# Editing a nanobody against a Listeria Tox-MPTase4 protein

The surface this nanobody covers runs from a pair of strands, across a loop, to a helical face bearing tyrosine, leucine and methionine side chains. It belongs to a Tox-MPTase4 domain-containing protein from Listeria.

Target sequence: MEVVQKGDGTLAYAPKSDFHSPQLNIDGNASYSALMHEQQHYLDDLANGFPGNEFNFQVTNRLKSEFHAYMKEIKIAEQAGNKILANQLFENYIREKNQILYGVSNY

Starting nanobody: QVQLQESGGGLVQPGGSLRLSCAASGSTVSTSIVGWYRQAPGKQREPVAISLLGGITVYAEPVKGRFTISRDNAQNKVYLQMNSLKPEDTAVYYCWLHTKALGRGSWGQGTQVTVSS

This is the structural model for those sequences.
């Protein structure tokens, strides 16, 4: 896995493609919670043997990976006693889940 | 309050080596995400090497095989060993640290590395 910064303020894990190995795009000013979210995507991809983009485009796999990543963030917020952030993260998870299940029709 | 102090920068010829050091206080290196960023004149600051939790290290493609990030947990320090230096490596190098208790990552003031013949 390589580390990059694309200059657009993005914080993301990118699975391997024909053009690159797995990439972790890190904005050094991102929150700890956001960094742990993207690290969880790497850990899930590692556990699956880095199967590439086709596997990750399957809806059930996207739902599992986002659930794991948001639950990591929510747990961190709860351990810190930050109920407001934990609730906001849960709302963000629900929004992401609906985007995955229904696409843009739920905007 | 987390404070990070870099040292070890300087002027070096192409093909040379430097070891950057970062002394951390106010946080524990062994339980933190740590790394090095660099900024060349007129360019955005970019990651060079990051040591994640769980023994995972990641490098920018231009430095793979030449640079090595490491930790000294007993002294609460982070290092960047830079070998086979190239003029393109000329930049200010920043130590970076992030941990569960921080809202944002912490930055050092930077140390200049200049690779020139």
């Amino acid at each position: 896995m390589e580390v990059v910064q694309k200059g657009d303020g993005t914080l993301a894990y990118a699975p391997k493609s024909d053009f690159h190995s797995p990439q972790l795009n890190i904005d050094g000013n991102a929150s700890y919670s956001a960094l742990m979210h993207e690290q969880q995507h790497y850990l899930d991809d590692l556990a699956n043997g880095f199967p590439g983009n086709e596997f990750n485009f399957q809806v059930t796999n996207r739902l599992k990976s986002e659930f794991h990543a948001y639950m990591k963030e929510i747990k961190i917020a709860e351990q810190a006693g930050n109920k407001i952030l934990a609730n906001q993260l849960f709302e963000n998870y629900i929004r992401e889940k609906n985007q995955i299940l229904y696409g843009v029709s739920n905007y | 309050q987390v404070q990070l102090q870099e040292s070890g920068g300087g002027l070096v010829q192409p093909g040379g080596s430097l070891r950057l050091s970062c002394a951390a206080s106010g946080s524990t290196v062994s339980t933190s995400i740590v790394g090095w960023y660099r900024q060349a004149p007129g360019k955005q600051r970019e990651p060079v090497a990051i040591s994640l939790l769980g023994g995972i290290t990641v490098y920018a493609e231009p430095v793979k095989g030449r640079f090595t990030i490491s930790r000294d947990n007993a002294q609460n320090k982070v290092y960047l060993q830079m070998n086979s230096l190239k003029p393109e490596d000329t930049a200010v190098y920043y130590c970076w640290l992030h941990t569960k208790a921080l809202g944002r990552g912490s930055w050092g003031q930077g140390t200049q590395v200049t690779v020139s013949s």

All structures and binding outcomes here are computed estimates, and none has been measured. Each step edits the current lead, meaning the best nanobody so far. Numbering is sequential along each chain and follows no antibody scheme. CDR1, CDR2 and CDR3 are the nanobody's variable loops.

## Step 1. Position 59

Problem: In CDR2, Tyr59 makes a backbone-to-backbone hydrogen bond with the target's Val3. What happens with methionine in place of Tyr59?

Solution: Predicted binding is weaker, and the starting design remains the lead. The variant has no reliable bound arrangement. Methionine has the same backbone groups, so the hydrogen bond alone does not explain this; the tyrosine ring may help hold the segment in position.

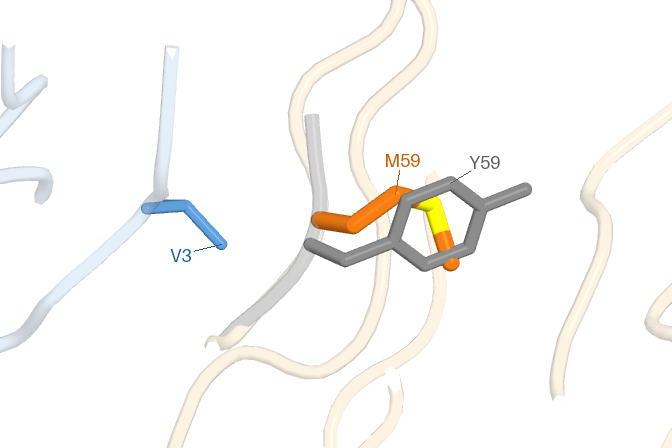
Methionine in place of Tyr59 near the target's Val3, with the old side chain gray, the new one orange and target residues blue. In every panel, a dashed line is a polar contact in that particular model; the discussion ignores those that don't recur across predictions.

## Step 2. Positions 52 and 100

Problem: Leu52 in CDR2 rests against the target's Gln39, while Lys100 in CDR3 lies against the target's Tyr32 and Ile76. What follows from glycine in place of Leu52 and leucine in place of Lys100?

Solution: Computed binding goes down sharply, and both edits are dropped. The model cannot place this variant with certainty. Glycine removes a side chain and leucine replaces a long, charged one, so either could disturb the fit against the helices.

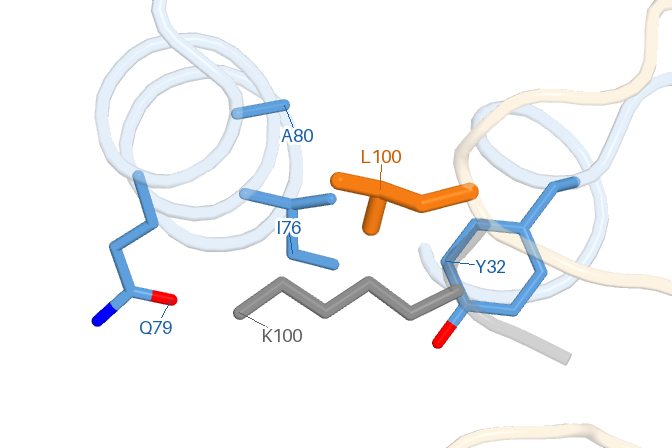
Leucine in place of Lys100, with the target's Tyr32, Ile76, Gln79 and Ala80.

## Step 3. Position 52

Problem: With isoleucine in place of Leu52, the side chain that meets the target's Gln39 keeps its size but branches nearer the backbone. How does the design fare?

Solution: The modelled interaction gets much weaker, so leucine stays. No trustworthy complex emerges. Both residues are nonpolar, which suggests that this position depends on shape as well as hydrophobicity.

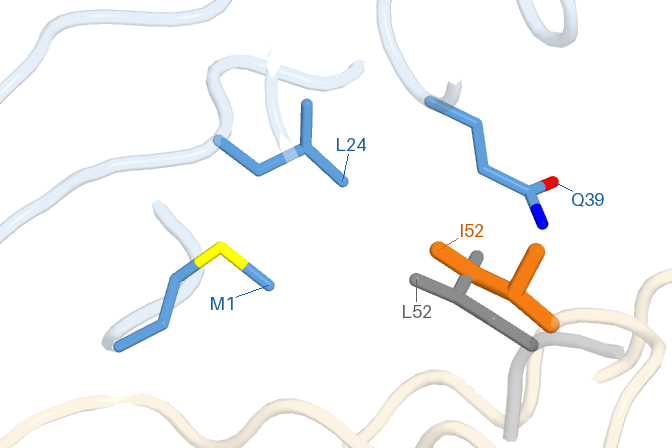
Isoleucine in place of Leu52, with the target's Met1, Leu24 and Gln39.

## Step 4. Position 52

Problem: What does glycine in place of Leu52 do on its own, given leucine's contact with the target's Gln39?

Solution: This variant is far less likely to bind, by the model, and is set aside. Its position on the target is uncertain. Glycine probably leaves a gap and loosens CDR2. This edit could account for step 2, leaving the effect of leucine at position 100 unknown.

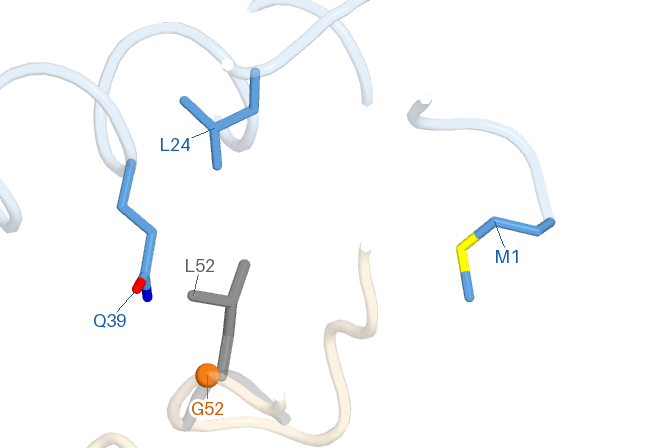
Glycine in place of Leu52, with the target's Met1, Leu24 and Gln39.

## Step 5. Positions 52 and 53

Problem: Leu52 meets the target's Gln39, and its CDR2 neighbour Leu53 only grazes the target's Tyr32 and Gln39. What comes of glycine in place of Leu52 with arginine in place of Leu53?

Solution: Predicted binding is much weaker, and the current lead stands. No dependable contacts can be read. Arginine does not make up for the missing Leu52 side chain, though its own effect cannot be separated.

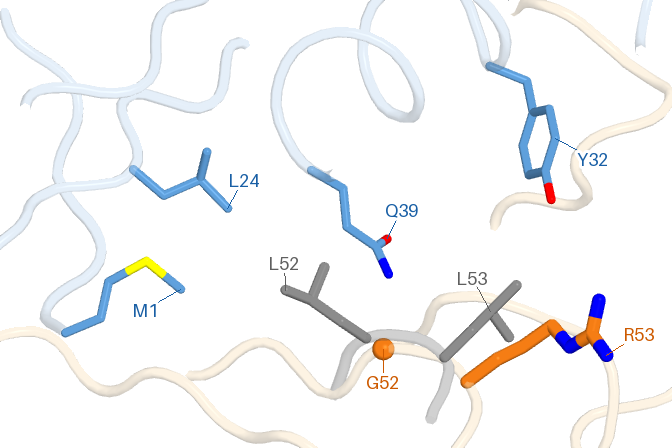
Arginine in place of Leu53 and glycine in place of Leu52, overlaid on the earlier design's pose, with the target's Met1, Leu24, Tyr32 and Gln39.

## Step 6. Positions 58 and 104

Problem: Val58 in CDR2 sits against the target's Met1 and Val3, and Arg104 in CDR3 brushes the target's Asn29 and Ala30. What happens with methionine in place of Val58 and leucine in place of Arg104?

Solution: Computed binding goes up, and both edits enter the current lead. Met58 keeps valine's partners and also reaches the target's Leu24, while Leu104 settles against the target's Asn29.

Elsewhere, the binder's Arg45 gains a backbone hydrogen bond to the target's Gln5, and its Leu53 and Ile56 meet the target's Met36 and Gln39, respectively. The binder's Tyr37 loses its hydrogen bond and packing with the target's Gly28, and its Pro47 leaves the target's Val4. Closer packing may explain the gain, but neither edit can take the credit alone.

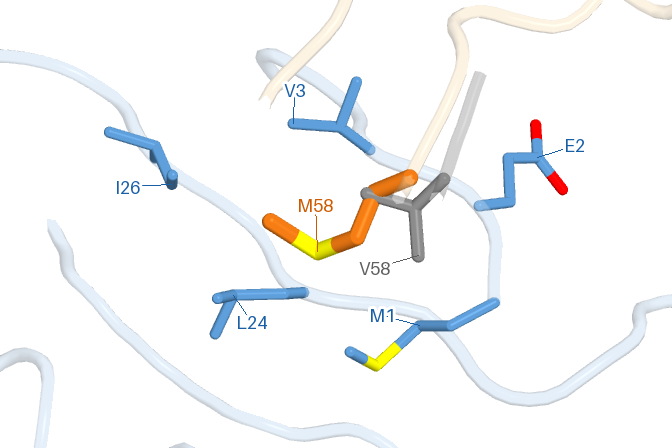
Methionine in place of Val58, with the target's Met1, Glu2, Val3, Leu24 and Ile26.

## Step 7. Position 33

Problem: Ile33 in CDR1 nestles among the target's Tyr32, Leu35 and Met36. What is the effect of glutamate in place of Ile33?

Solution: The modelled interaction gets far weaker, and isoleucine is retained. The model finds no convincing way to seat the variant. A likely reason is the cost of pulling a negative charge out of water into a largely nonpolar patch.

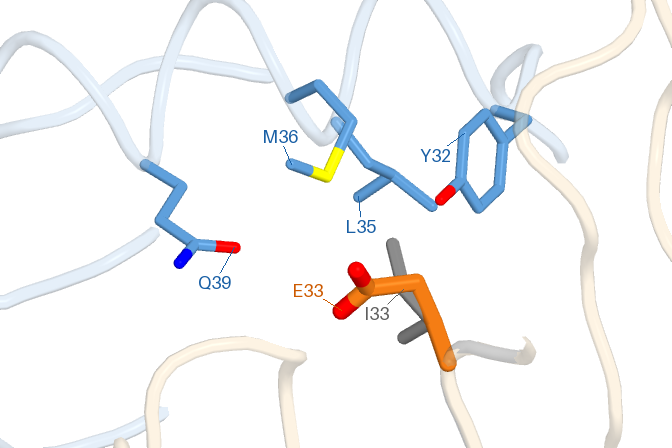
Glutamate in place of Ile33, overlaid on the earlier design's pose, with the target's Tyr32, Leu35, Met36 and Gln39.

## Step 8. Position 57

Problem: Thr57 in CDR2 makes only glancing contact with the target's Met1. What does alanine in place of Thr57 do?

Solution: Predicted binding is about the same, and the current lead keeps threonine. Alanine touches the target's Met1 just as lightly, so threonine's hydroxyl and methyl groups probably contribute little.

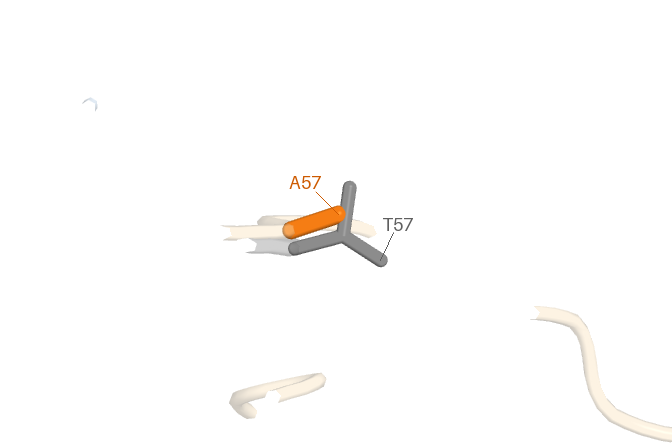
Alanine in place of Thr57, with no target residue close enough to be drawn.

## Step 9. Position 105

Problem: Gly105 in CDR3 has no consistent partner on the target. How does threonine in place of Gly105 fare?

Solution: Computed binding goes down, so glycine stays. Threonine skims the target's Gly28 and Ala30, while the binder's Leu104 loses its contact with the target's Asn29. Glycine may permit a backbone shape that presents its neighbour to the target's loop.

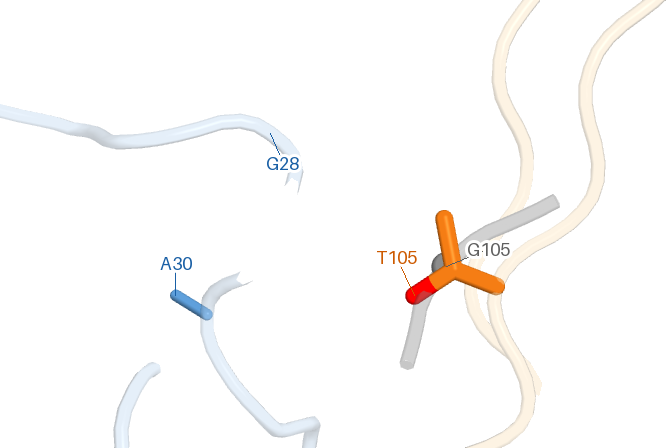
Threonine in place of Gly105, with the target's Gly28 and Ala30.

## Step 10. Position 101

Problem: Ala101 in CDR3 lies just within reach of the target's Tyr32. What follows from phenylalanine in place of Ala101?

Solution: The modelled interaction is essentially unchanged, and the edit is not kept. The ring reaches the target's Ala80, but the binder's Leu102 loses contact with the target's Leu85. The gain and loss may cancel.

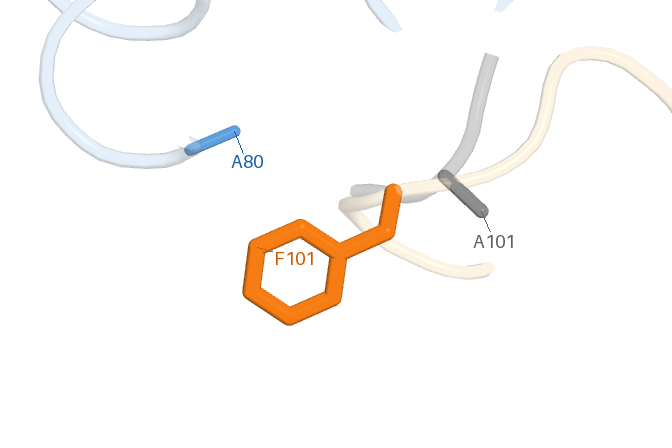
Phenylalanine in place of Ala101, with the target's Ala80.

## Step 11. Positions 52 and 99

Problem: Leu52 leans on the target's Gln39, and Thr99 in CDR3 scarcely meets the target's Tyr32. What happens with lysine in place of Leu52 and alanine in place of Thr99?

Solution: By the model, the variant is much less likely to bind, and neither edit is carried forward. Its bound structure is unresolved. Earlier steps make the loss of Leu52 the main suspect, although alanine could contribute.

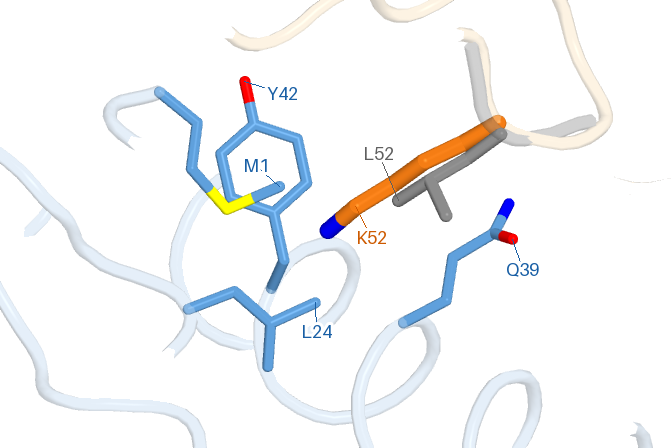
Lysine in place of Leu52, overlaid on the earlier design's pose, with the target's Met1, Leu24, Gln39 and Tyr42.

## Step 12. Position 53

Problem: Leu53 now presses against the target's Met36 and hydrogen-bonds through its backbone to the target's Gln39. What does tyrosine in place of Leu53 do?

Solution: Computed binding goes down steeply, and leucine remains. The new contacts cannot be assigned reliably. The larger, rigid ring may fit poorly against the helix and displace the CDR2 backbone.

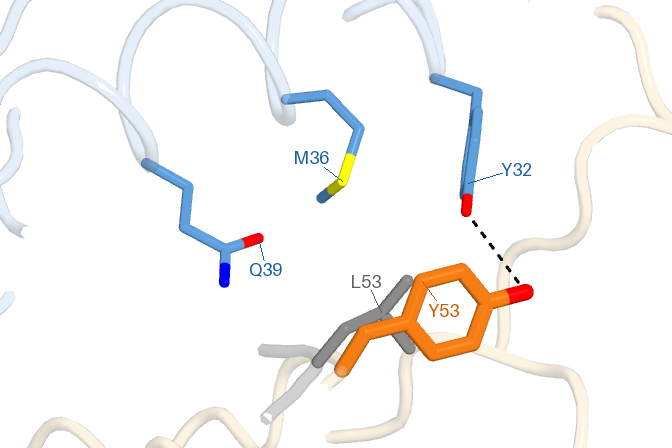
Tyrosine in place of Leu53, with the target's Tyr32, Met36 and Gln39.

## Step 13. Position 58

Problem: Met58 spans the target's Met1, Val3 and Leu24, all on strands. What is the effect of alanine in place of Met58?

Solution: Predicted binding is stronger, and this variant becomes the current lead. Alanine still contacts the target's Met1 and Val3. The target's Leu24 now meets the binder's Leu52 instead, and the binder's Pro47 and Ile50 gain contact with the target's Ile26. A small side chain may let the surrounding surface sit closer to the strands.

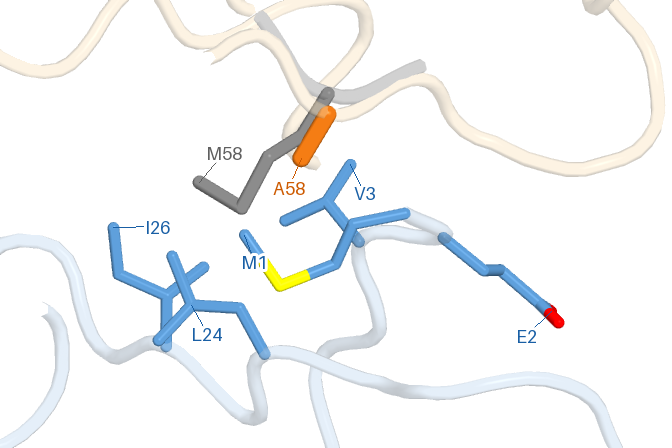
Alanine in place of Met58, with the target's Met1, Glu2, Val3, Leu24 and Ile26.

## Step 14. Position 98

Problem: His98 in CDR3 hydrogen-bonds to the target's backbone at Ala30 and Tyr32, and lies against the target's Ser31 and Tyr32. What comes of alanine in place of His98?

Solution: The modelled interaction gets stronger, and the edit joins the current lead. Alanine keeps only the packing with the target's Tyr32. The binder's Tyr37 regains its hydrogen bond to the target's Gly28 backbone, its Leu53 meets the target's Tyr32, and its Thr57 pairs backbones with the target's Met1. The binder's Pro47 and Trp107 lose contact with the target's Ile26 and Gly28, respectively.

Histidine's hydrogen bonds may not repay the cost of burying a bulky polar ring, and removing it may let other contacts settle.

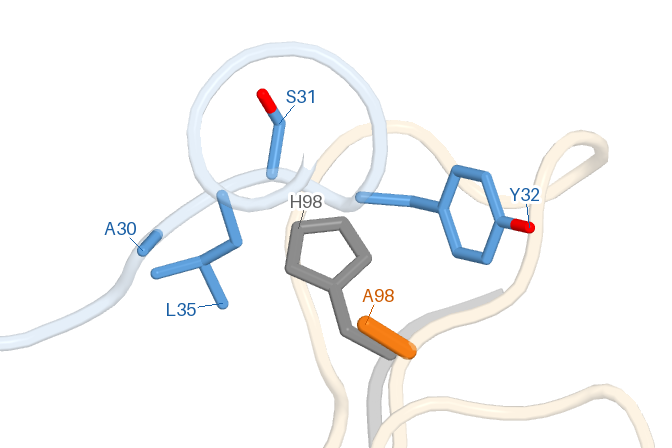
Alanine in place of His98, with the target's Ala30, Ser31, Tyr32 and Leu35.

## Step 15. Position 57

Problem: Thr57 now shares a backbone hydrogen bond with the target's Met1. How does asparagine in place of Thr57 fare?

Solution: Computed binding holds roughly level, so the current lead is unchanged. Asparagine loses the bond and only brushes the target's Met1, suggesting that this bond adds little.

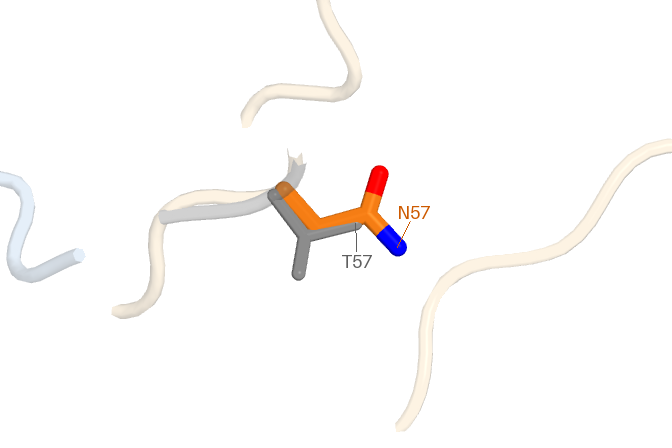
Asparagine in place of Thr57, with no target residue near enough to be drawn.

## Step 16. Positions 52 and 59

Problem: Leu52 contacts the target's Leu24 and Gln39, while Tyr59 pairs its backbone with the target's Met1 and Val3. What happens with lysine in place of Leu52 and leucine in place of Tyr59?

Solution: Predicted binding is far weaker, and both edits are discarded. No credible bound arrangement appears. Each position has been sensitive to other single edits, so either or both may be responsible.

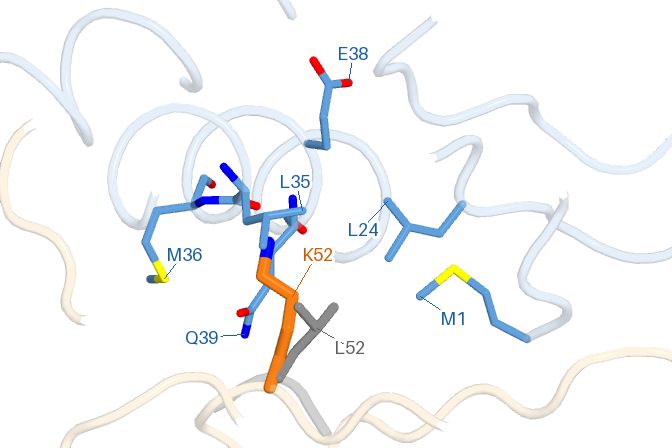
Lysine in place of Leu52, overlaid on the earlier design's pose, with the target's Met1, Leu24, Leu35, Met36, Glu38 and Gln39.

## The resulting design

The best design overall comes from step 14 and is far more likely to bind than the start, by the model. It carries alanine in place of Val58, alanine in place of His98 and leucine in place of Arg104.

Final nanobody: QVQLQESGGGLVQPGGSLRLSCAASGSTVSTSIVGWYRQAPGKQREPVAISLLGGITAYAEPVKGRFTISRDNAQNKVYLQMNSLKPEDTAVYYCWLATKALGLGSWGQGTQVTVSS

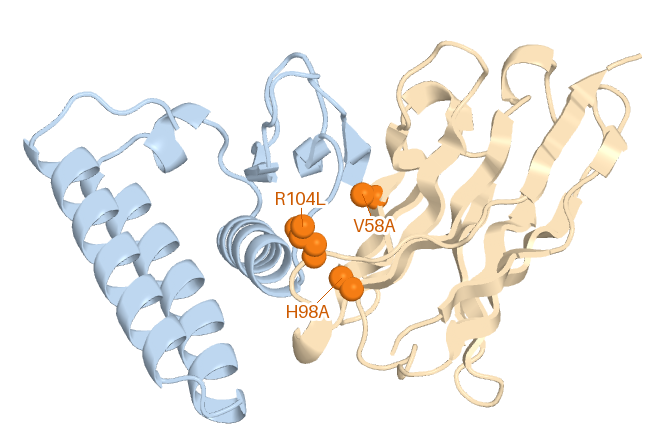
The whole final complex, with the target pale blue, the binder pale orange and side chains that differ from the start as orange spheres.

## What this target wants from a binder

Against the target's helical face, around Tyr32, Leu35, Met36 and Gln39, the predictions favor aliphatic side chains of a particular shape: the binder's Ile33, Leu52 and Leu53. They argue against a negative charge at 33, tyrosine at 53 and even so modest a change as isoleucine at 52.

Along the target's strands, they favor backbone pairing through the binder's Tyr59, with its ring retained, and a small alanine at 58 over methionine. Binder position 57 tolerates alanine or asparagine without benefit.

Near the target's loop from Gly28 to Ser31, they favor alanine over histidine at binder position 98 and glycine over threonine at 105. Leucine at 104 appears to suit this loop, although it is never tested alone, and an aromatic ring at 101 brings no net gain. Overall, the predictions favor preserving the nonpolar contacts with the helix while keeping positions 58, 98 and 105 small.